# Fitting an antibody to the KH-like domain of Der

How does one binding surface accommodate an exposed aromatic ring, a helix carrying both kinds of charge, and a stretch of backbone available for hydrogen bonding? Covering the ring sheds water favourably, but every polar group buried along with it needs a new partner. That is the problem posed by this site on the KH-like domain of the GTPase Der from Levilactobacillus brevis.

Target sequence: KRVQSATLNDVVMDAIALNPTPSDNGKRLRVYYATQVAIAPPTFVVFVNDPKMMHFSYERFLENQIREHFDFEGTPIHLIERARK

Starting antibody Fv: VH: QVQLVQSGAEVKKPGASVKVSCKASGYTFTNYYMNWVRQATGQGLEWMGWIKLYSDRAGYAQKFQGRVTMTRNTSISTAYMELSSLRSEDTAVYYCARNPLSSLSNYFDYWGQGTTVTVSS VL: QSVLTQPPSVSAAPGQKVTISCSGSSSNIGRNSVSWYQQLPGTAPKLLIYDNNKRPSGIPDRFSGSKSGTSATLGITGLQTGDEADYYCGTLDRSLSQGWVFGGGTKLTVL

Folding the sequences together gives this model.
Amino acid sequence: KRVQSATLNDVVMDAIALNPTPSDNGKRLRVYYATQVAIAPPTFVVFVNDPKMMHFSYERFLENQIREHFDFEGTPIHLIERARK
Amino acid sequence: QVQLVQSGAEVKKPGASVKVSCKASGYTFTNYYMNWVRQATGQGLEWMGWIKLYSDRAGYAQKFQGRVTMTRNTSISTAYMELSSLRSEDTAVYYCARNPLSSLSNYFDYWGQGTTVTVSS
Amino acid sequence: QSVLTQPPSVSAAPGQKVTISCSGSSSNIGRNSVSWYQQLPGTAPKLLIYDNNKRPSGIPDRFSGSKSGTSATLGITGLQTGDEADYYCGTLDRSLSQGWVFGGGTKLTVL
Repeated sequence: KRVQSATLNDVVMDAIALNPTPSDNGKRLRVYYATQVAIAPPTFVVFVNDPKMMHFSYERFLENQIREHFDFEGTPIHLIERARK
Repeated sequence: QVQLVQSGAEVKKPGASVKVSCKASGYTFTNYYMNWVRQATGQGLEWMGWIKLYSDRAGYAQKFQGRVTMTRNTSISTAYMELSSLRSEDTAVYYCARNPLSSLSNYFDYWGQGTTVTVSS
Repeated sequence: QSVLTQPPSVSAAPGQKVTISCSGSSSNIGRNSVSWYQQLPGTAPKLLIYDNNKRPSGIPDRFSGSKSGTSATLGITGLQTGDEADYYCGTLDRSLSQGWVFGGGTKLTVL
């Protein structure tokens, strides 16, 4: 199953509005854009300022927002963080 | 048939490093996170960190930041935890525990048998 | 002090019922599902309850879980001497950079 990129980005931005991204040492994780890069299993790349700031609990939160909105229950989801230049 | 088999007991001196392995079988290795949890004698469970098995991305509890490295080798379905600058208080049983990616809830459904690490001078 | 608070010990006679509490906050139990783990003496922990109240295959229905607000409860009925173990609650904590937290553990004695 492939999801529309605009809808995916709306889901991610709504999730961030609901639960703000982590902040470490005066720096906040910023999420610029998300895209789907595979379907088996569904794989999403999230472009961020610093991938090391994606904490375990926030990783699971984003995965679950995507799983819940697009009805991927029972499906492993792969989430990859990449730095944007 | 899910199994997590850990490497054997280790005795180390203070200042040394230890690397514990956790070999998985009976399931698709990359569809899970691996977590590491330790337990000193007579104490509770202490979460150390997690690793995505489908990538090289790991995250660590603040207490262990700078001393722990978690890695994996997907070709042999094995996860690793390395703890450096060992102290006597690092004496504990170290467990790997898998966390499914297919569920909204979070839990550790299978655990390795544990690896005893003793740090003594 | 533990982020999730459990009584250090509980005891009851064989055949009786016991409950084990796990108290947390809005950043952990209040927002996230709770799981429970049984650790028999000399063994690795084993998943006992997940998703607040669900049992994995092989766990008898005399083990139950519930969650209300920022607290969770493990219930054990028909106590057997083989239930003597340490019991841990666990959940995600969204206020900490750590991510996962366990309760301090509860030692169950069957007298």

All structures and outcomes here come from computation, not measurement. Antibody residues are marked HC (heavy chain) or LC (light chain), and unmarked residues belong to the target. Numbering runs sequentially along each chain, without an antibody scheme. Each round is compared with the parent, the best design so far.

## The strand edge and the helix

Round 1. HC S55 has no stable contact, HC R57 hydrogen-bonds to the P51 and M54 backbone, and HC L104 lies against N64, R67 and E73. Claim: HC S55D + R57K + L104K binds better than the parent. Agree or disagree?

Prediction: Agree, slightly, and it becomes the parent. HC K57 keeps the P51 bond and forms a salt bridge with E81, HC D55 grazes I80, and HC K104 stays on N64. Better charge pairing may help, but no substitution can be credited individually.

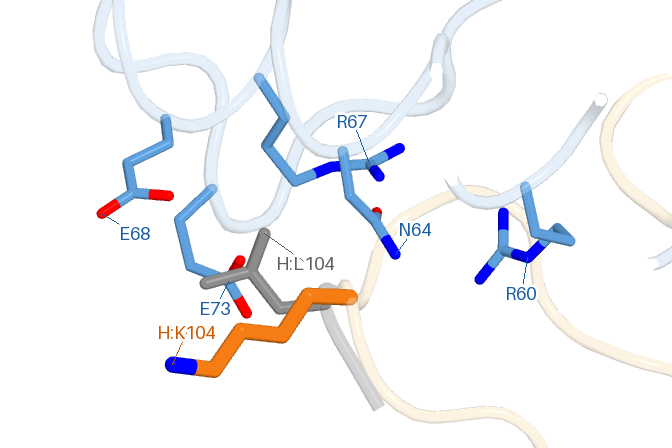
HC L104K near R60, N64, R67 and E73, with the old side chain gray, the new one orange and target residues blue. Each close-up shows one of several predicted models, with close polar atoms joined by dashes; the text follows the consensus of the predictions, so the two can differ.

Round 2. HC Y54 rests on H78, L79 and I80 and hydrogen-bonds to the L79 backbone. Does HC Y54F improve binding over the parent?

Prediction: No, binding is on a par, and the parent stays. Phenylalanine loses the hydrogen bond but keeps the packing, suggesting that the ring matters more than its hydroxyl.

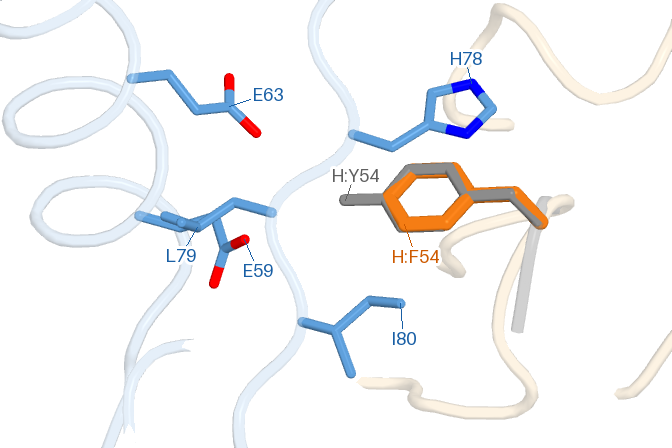
HC Y54F beside H78, L79 and I80.

Round 3. HC Y54 covers the strand, HC D55 brushes I80, and HC S102 nestles against G74, T75 and P76. Is HC Y54D + D55E + S102G a good or bad idea for binding?

Prediction: Bad idea; binding drops sharply. The model finds no reliable pose, so new contacts cannot be read. Plausibly, exchanging a ring for negative charge near E59 and E81 is costly, and glycine may also loosen CDR-H3.

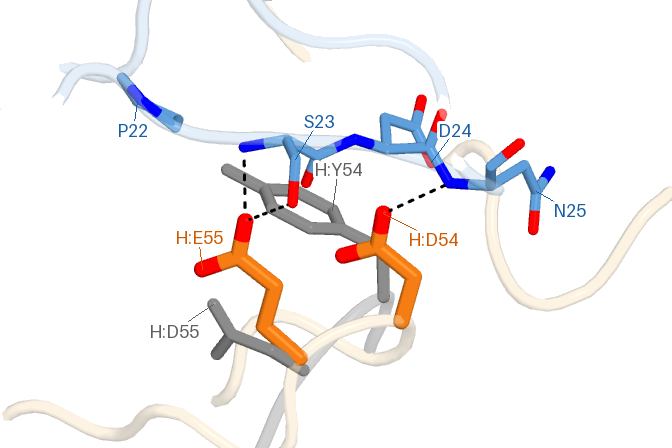
HC Y54D + D55E, with the parent overlaid on the new pose near P22, S23, D24 and N25.

## Around F56 and E81

Round 4. HC W50, in CDR-H2, presses against F56 and E59. How does HC W50L affect the thermodynamic favourability of binding?

Prediction: It goes up, and the substitution is carried forward. Leucine touches F56 but leaves E59, which gains a hydrogen bond from HC Y54. Although some neighbouring packing disappears, a smaller hydrophobe may cover the ring without crowding the carboxylate.

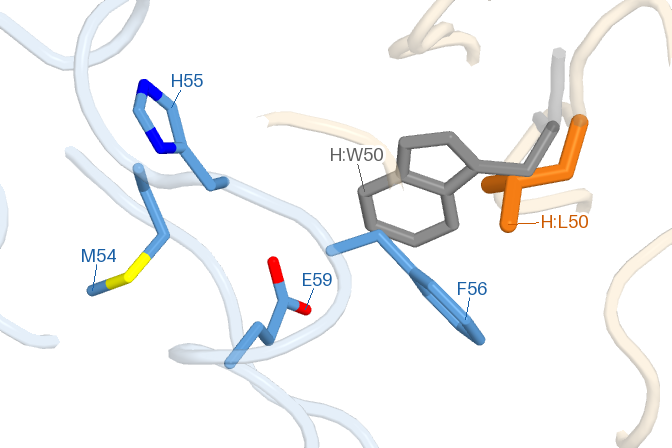
HC W50L with M54, H55, F56 and E59.

Round 5. HC D55 sits near E81, another negative charge. Would HC D55E be worth keeping for binding?

Prediction: No, binding declines slightly. Glutamate reaches I80 and forms a salt bridge with R82, yet remains near E81, while HC Y54 loses its E59 bond. The gains may not repay that loss and the cost of ordering a longer side chain.

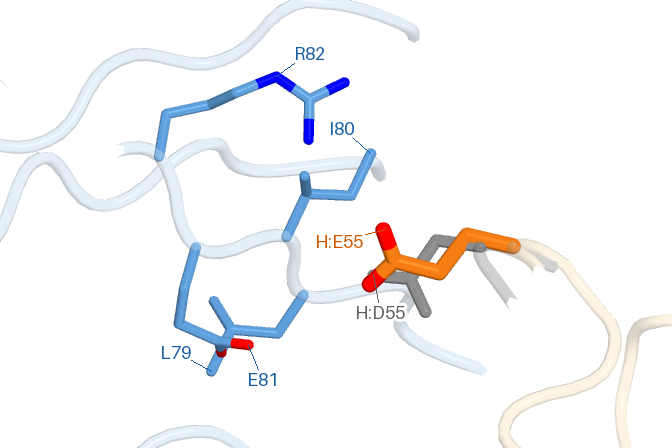
HC D55E beside I80, E81 and R82.

Round 6. Neither HC N99 in CDR-H3 nor LC S97 in CDR-L3 touches the target consistently. Does HC N99L + LC S97G hold on more tightly?

Prediction: Seemingly yes, and both enter the parent. HC L99 meets F56, LC G97 skims H55, and HC L101 gains a backbone hydrogen bond with I77. Extra nonpolar cover for F56 is a reasonable explanation, though the glycine could contribute too.

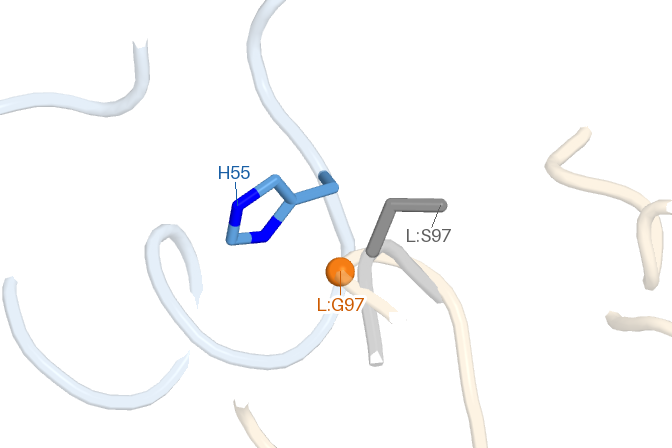
LC S97G next to H55.

## CDR-H2 along the strand

Round 7. HC K52 forms salt bridges with E59 and E81 and bonds to the L79 backbone. HC Y54 lies along the strand, and the HC K104 backbone bonds to N64. Claim: HC K52Y + Y54L + K104Q is a better binder than the parent. Agree or disagree?

Prediction: Disagree; it binds far worse, with no trustworthy pose. Removing the positive charge between the glutamates is a likely cause, but its effect cannot be separated from the lost ring or the change at HC 104.

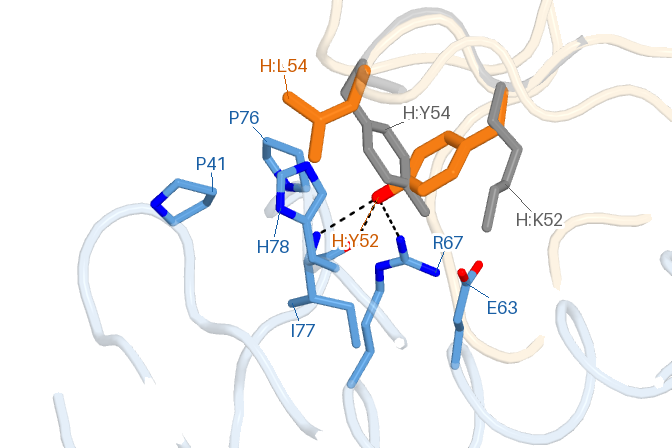
HC K52Y + Y54L, with the parent overlaid on the new pose near E63, R67, P76 and H78.

Round 8. In the current parent, HC Y54 still spans H78 to I80 and bonds to the L79 backbone. Does HC Y54F improve binding in this setting?

Prediction: No, binding is about level, so tyrosine stays. The ring keeps its packing, while HC K57 picks up P51 and E81. Again the hydroxyl looks dispensable.

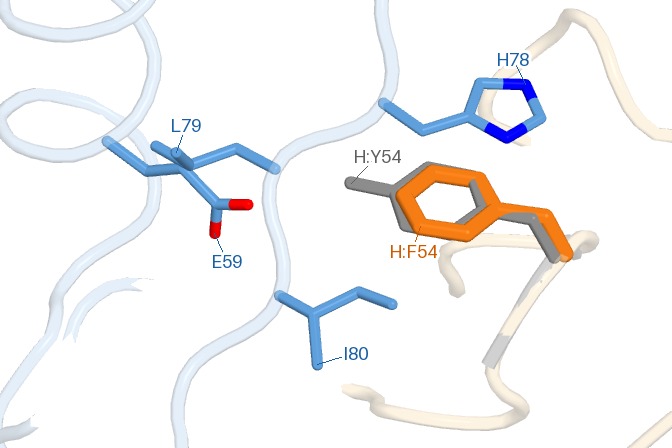
HC Y54F with E59, H78, L79 and I80.

## CDR-H3 and the loop around P76

Round 9. HC L101 leans on P76, its backbone bonding to R67 and I77, and the HC S103 backbone bonds to R60. HC L101W + S103T: good idea or bad idea?

Prediction: Bad idea; binding drops. Tryptophan spreads across P76, I77 and H78, and threonine keeps the R60 bond. However, HC T30 and HC N31 lose their hold on H78, and HC N31 also leaves P76. The large ring may gain its contacts by displacing CDR-H1.

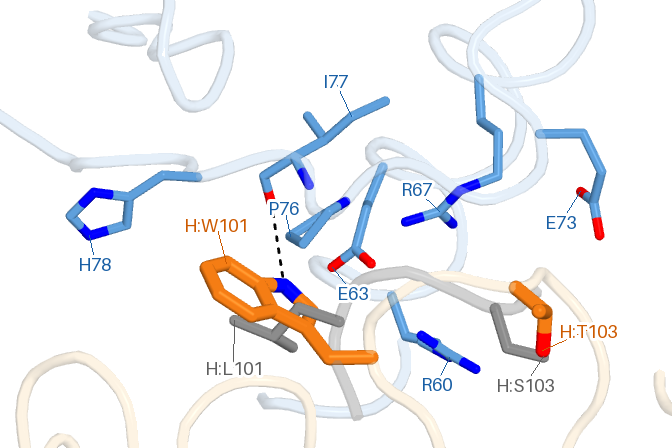
HC L101W + S103T near R60, R67, P76, I77 and H78.

Round 10. HC S103 engages R60 through its backbone alone. What does HC S103Q do to the favourability of binding?

Prediction: It is essentially unaffected, and serine stays. Glutamine preserves the R60 bond while other hydrogen bonds come and go, as seems reasonable where the side chain has no partner.

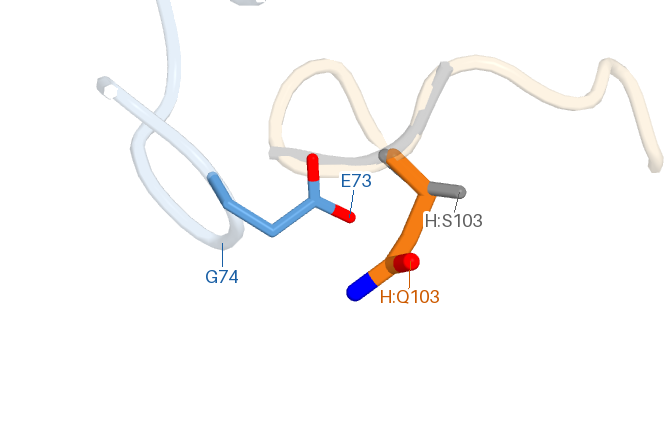
HC S103Q near E73 and G74.

## Within CDR-H2 and beside E73

Round 11. HC L53 lies between HC K52 and HC Y54 but makes no lasting target contact. If HC L53P were adopted, would it be worth keeping?

Prediction: Yes, binding improves, and this is the new parent. Proline makes no lasting contact either, and small shifts elsewhere, such as HC W47 returning to F56, do not clearly explain the gain. Its restricted backbone may hold the neighbours in a binding-ready shape.

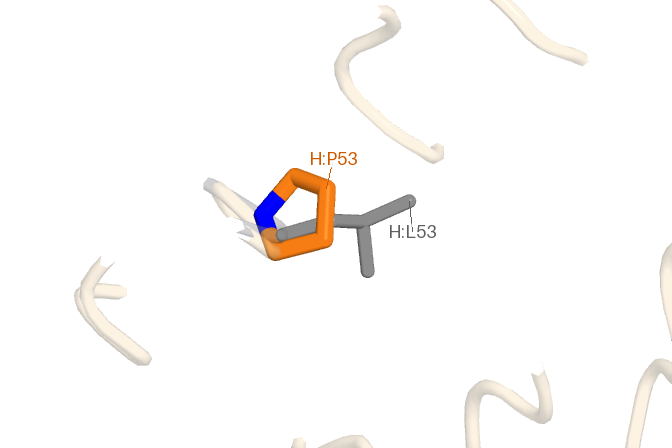
HC L53P, with no target residue close enough to draw.

Round 12. HC N31 touches P76 and bonds to H78, HC P53 stays clear of the target, and the HC K104 backbone bonds to N64 and E73. Does HC N31D + P53L + K104R grip more tightly?

Prediction: Seemingly not; its grip loosens slightly. HC D31 keeps the same partners and HC R104 adds a salt bridge with E73. Given round 11, losing the proline may outweigh any benefit from that bridge.

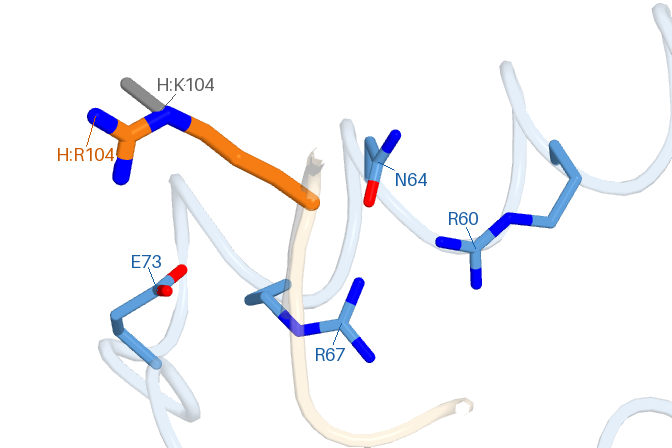
HC K104R with R60, N64, R67 and E73.

Round 13. HC S102 fits against G74, T75 and P76, bonding backbone to backbone with G74. Claim: HC S102E beats the parent. Agree or disagree?

Prediction: Disagree; it is about equal and is not kept. Glutamate makes the same contacts, which suggests that recognition here depends mostly on the main chain.

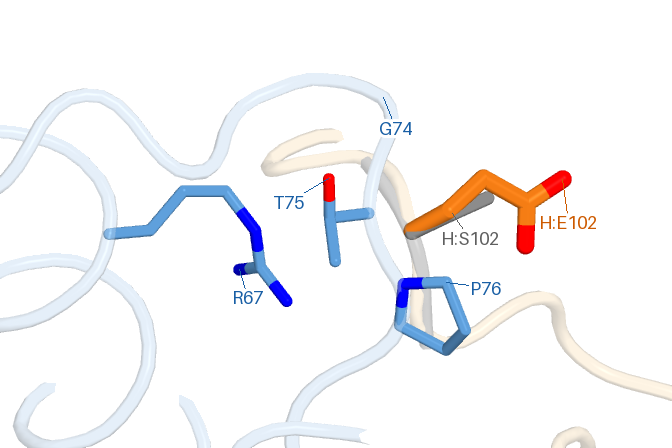
HC S102E near R67, G74, T75 and P76.

## Across the interface, from H55 to H78

Round 14. HC K104 bonds to N64 and E73 through its backbone, and LC G97 only just reaches H55. Does HC K104Q + LC G97I improve on the parent's binding?

Prediction: No, binding declines. Glutamine keeps the N64 bond and settles against that residue but loses E73, while isoleucine presses on H55. The cost could lie in removing positive charge near E73, replacing a flexible glycine with a branched residue, or both.

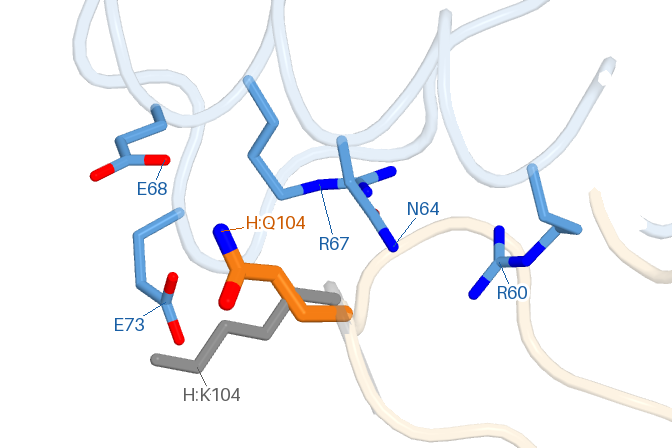
HC K104Q near N64, R67, E68 and E73.

Round 15. HC N31 contacts P76 and H78, HC L50 covers F56, and HC Y54 holds the strand. Is HC N31D + L50W + Y54F a good or bad idea?

Prediction: Bad idea; affinity falls. HC D31 loses the H78 hydrogen bond, HC F54 loses the one to L79, and HC W50 again meets E59. The earlier single substitutions make tryptophan a likelier cause than phenylalanine, though aspartate may share the blame.

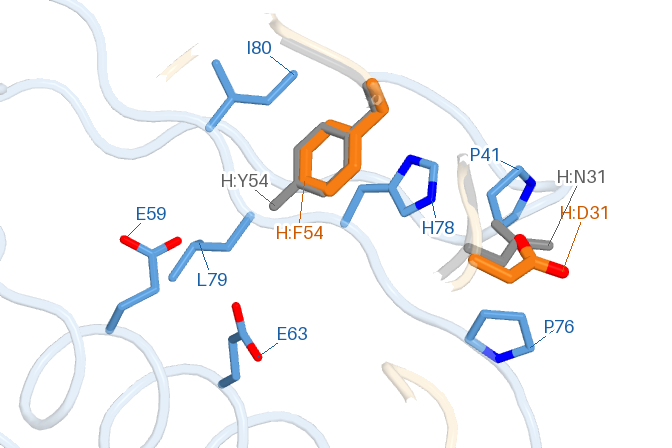
HC N31D + Y54F with P76, H78, L79 and I80.

Round 16. HC T30, HC S102 and HC S103 use their backbones to bond to H78, G74 and R60, respectively. How does HC T30Y + S102W + S103E affect the favourability of binding?

Prediction: It goes down. Those bonds survive, tyrosine adds packing against P41 and H78, and tryptophan adds a backbone bond to T75. But HC L101, HC K104 and HC S105 lose backbone bonds to I77, E73 and R60, so the combination may push CDR-H3 out of position.

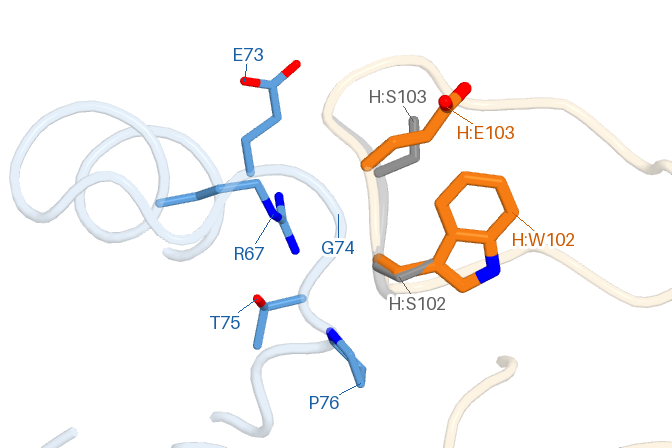
HC S102W + S103E near E73, G74, T75 and P76.

## What this surface wants

The best design overall comes from round 11 and carries HC W50L + L53P + S55D + R57K + N99L + L104K with LC S97G. It is predicted to bind far better than the start, and its interface is modelled with confidence.

Final sequences: VH: QVQLVQSGAEVKKPGASVKVSCKASGYTFTNYYMNWVRQATGQGLEWMGLIKPYDDKAGYAQKFQGRVTMTRNTSISTAYMELSSLRSEDTAVYYCARLPLSSKSNYFDYWGQGTTVTVSS VL: QSVLTQPPSVSAAPGQKVTISCSGSSSNIGRNSVSWYQQLPGTAPKLLIYDNNKRPSGIPDRFSGSKSGTSATLGITGLQTGDEADYYCGTLDRSLGQGWVFGGGTKLTVL

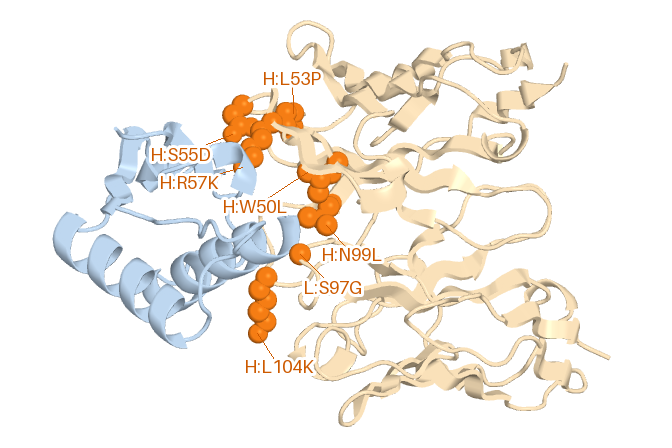
The final complex, with the target pale blue, the binder pale orange and side chains that differ from the start as orange spheres.

Around F56, the predictions favor hydrophobic cover, supplied by HC Y33, HC W47, HC L50 and LC L92, with leucine preferred to tryptophan at HC 50. HC L99 and LC G97 are favored as a pair, though neither makes firm contact in the final model.

Along the strand, they favor lysine at HC 52 between E59 and E81, proline at HC 53, and tyrosine or phenylalanine at HC 54. HC T30 and HC N31 add small polar residues beside H78.

In CDR-H3, HC 101 to 105 work mainly through backbone hydrogen bonds to R60, N64, R67 and the loop from E73 to I77. The models accept a longer polar side chain at HC 102 or 103, but gain nothing from it.

The predictions argue against combinations that put tryptophan into this loop, and most strongly against those that remove the HC 54 ring while making CDR-H2 more negative. An added contact is a poor guide until you check what its neighbours lose.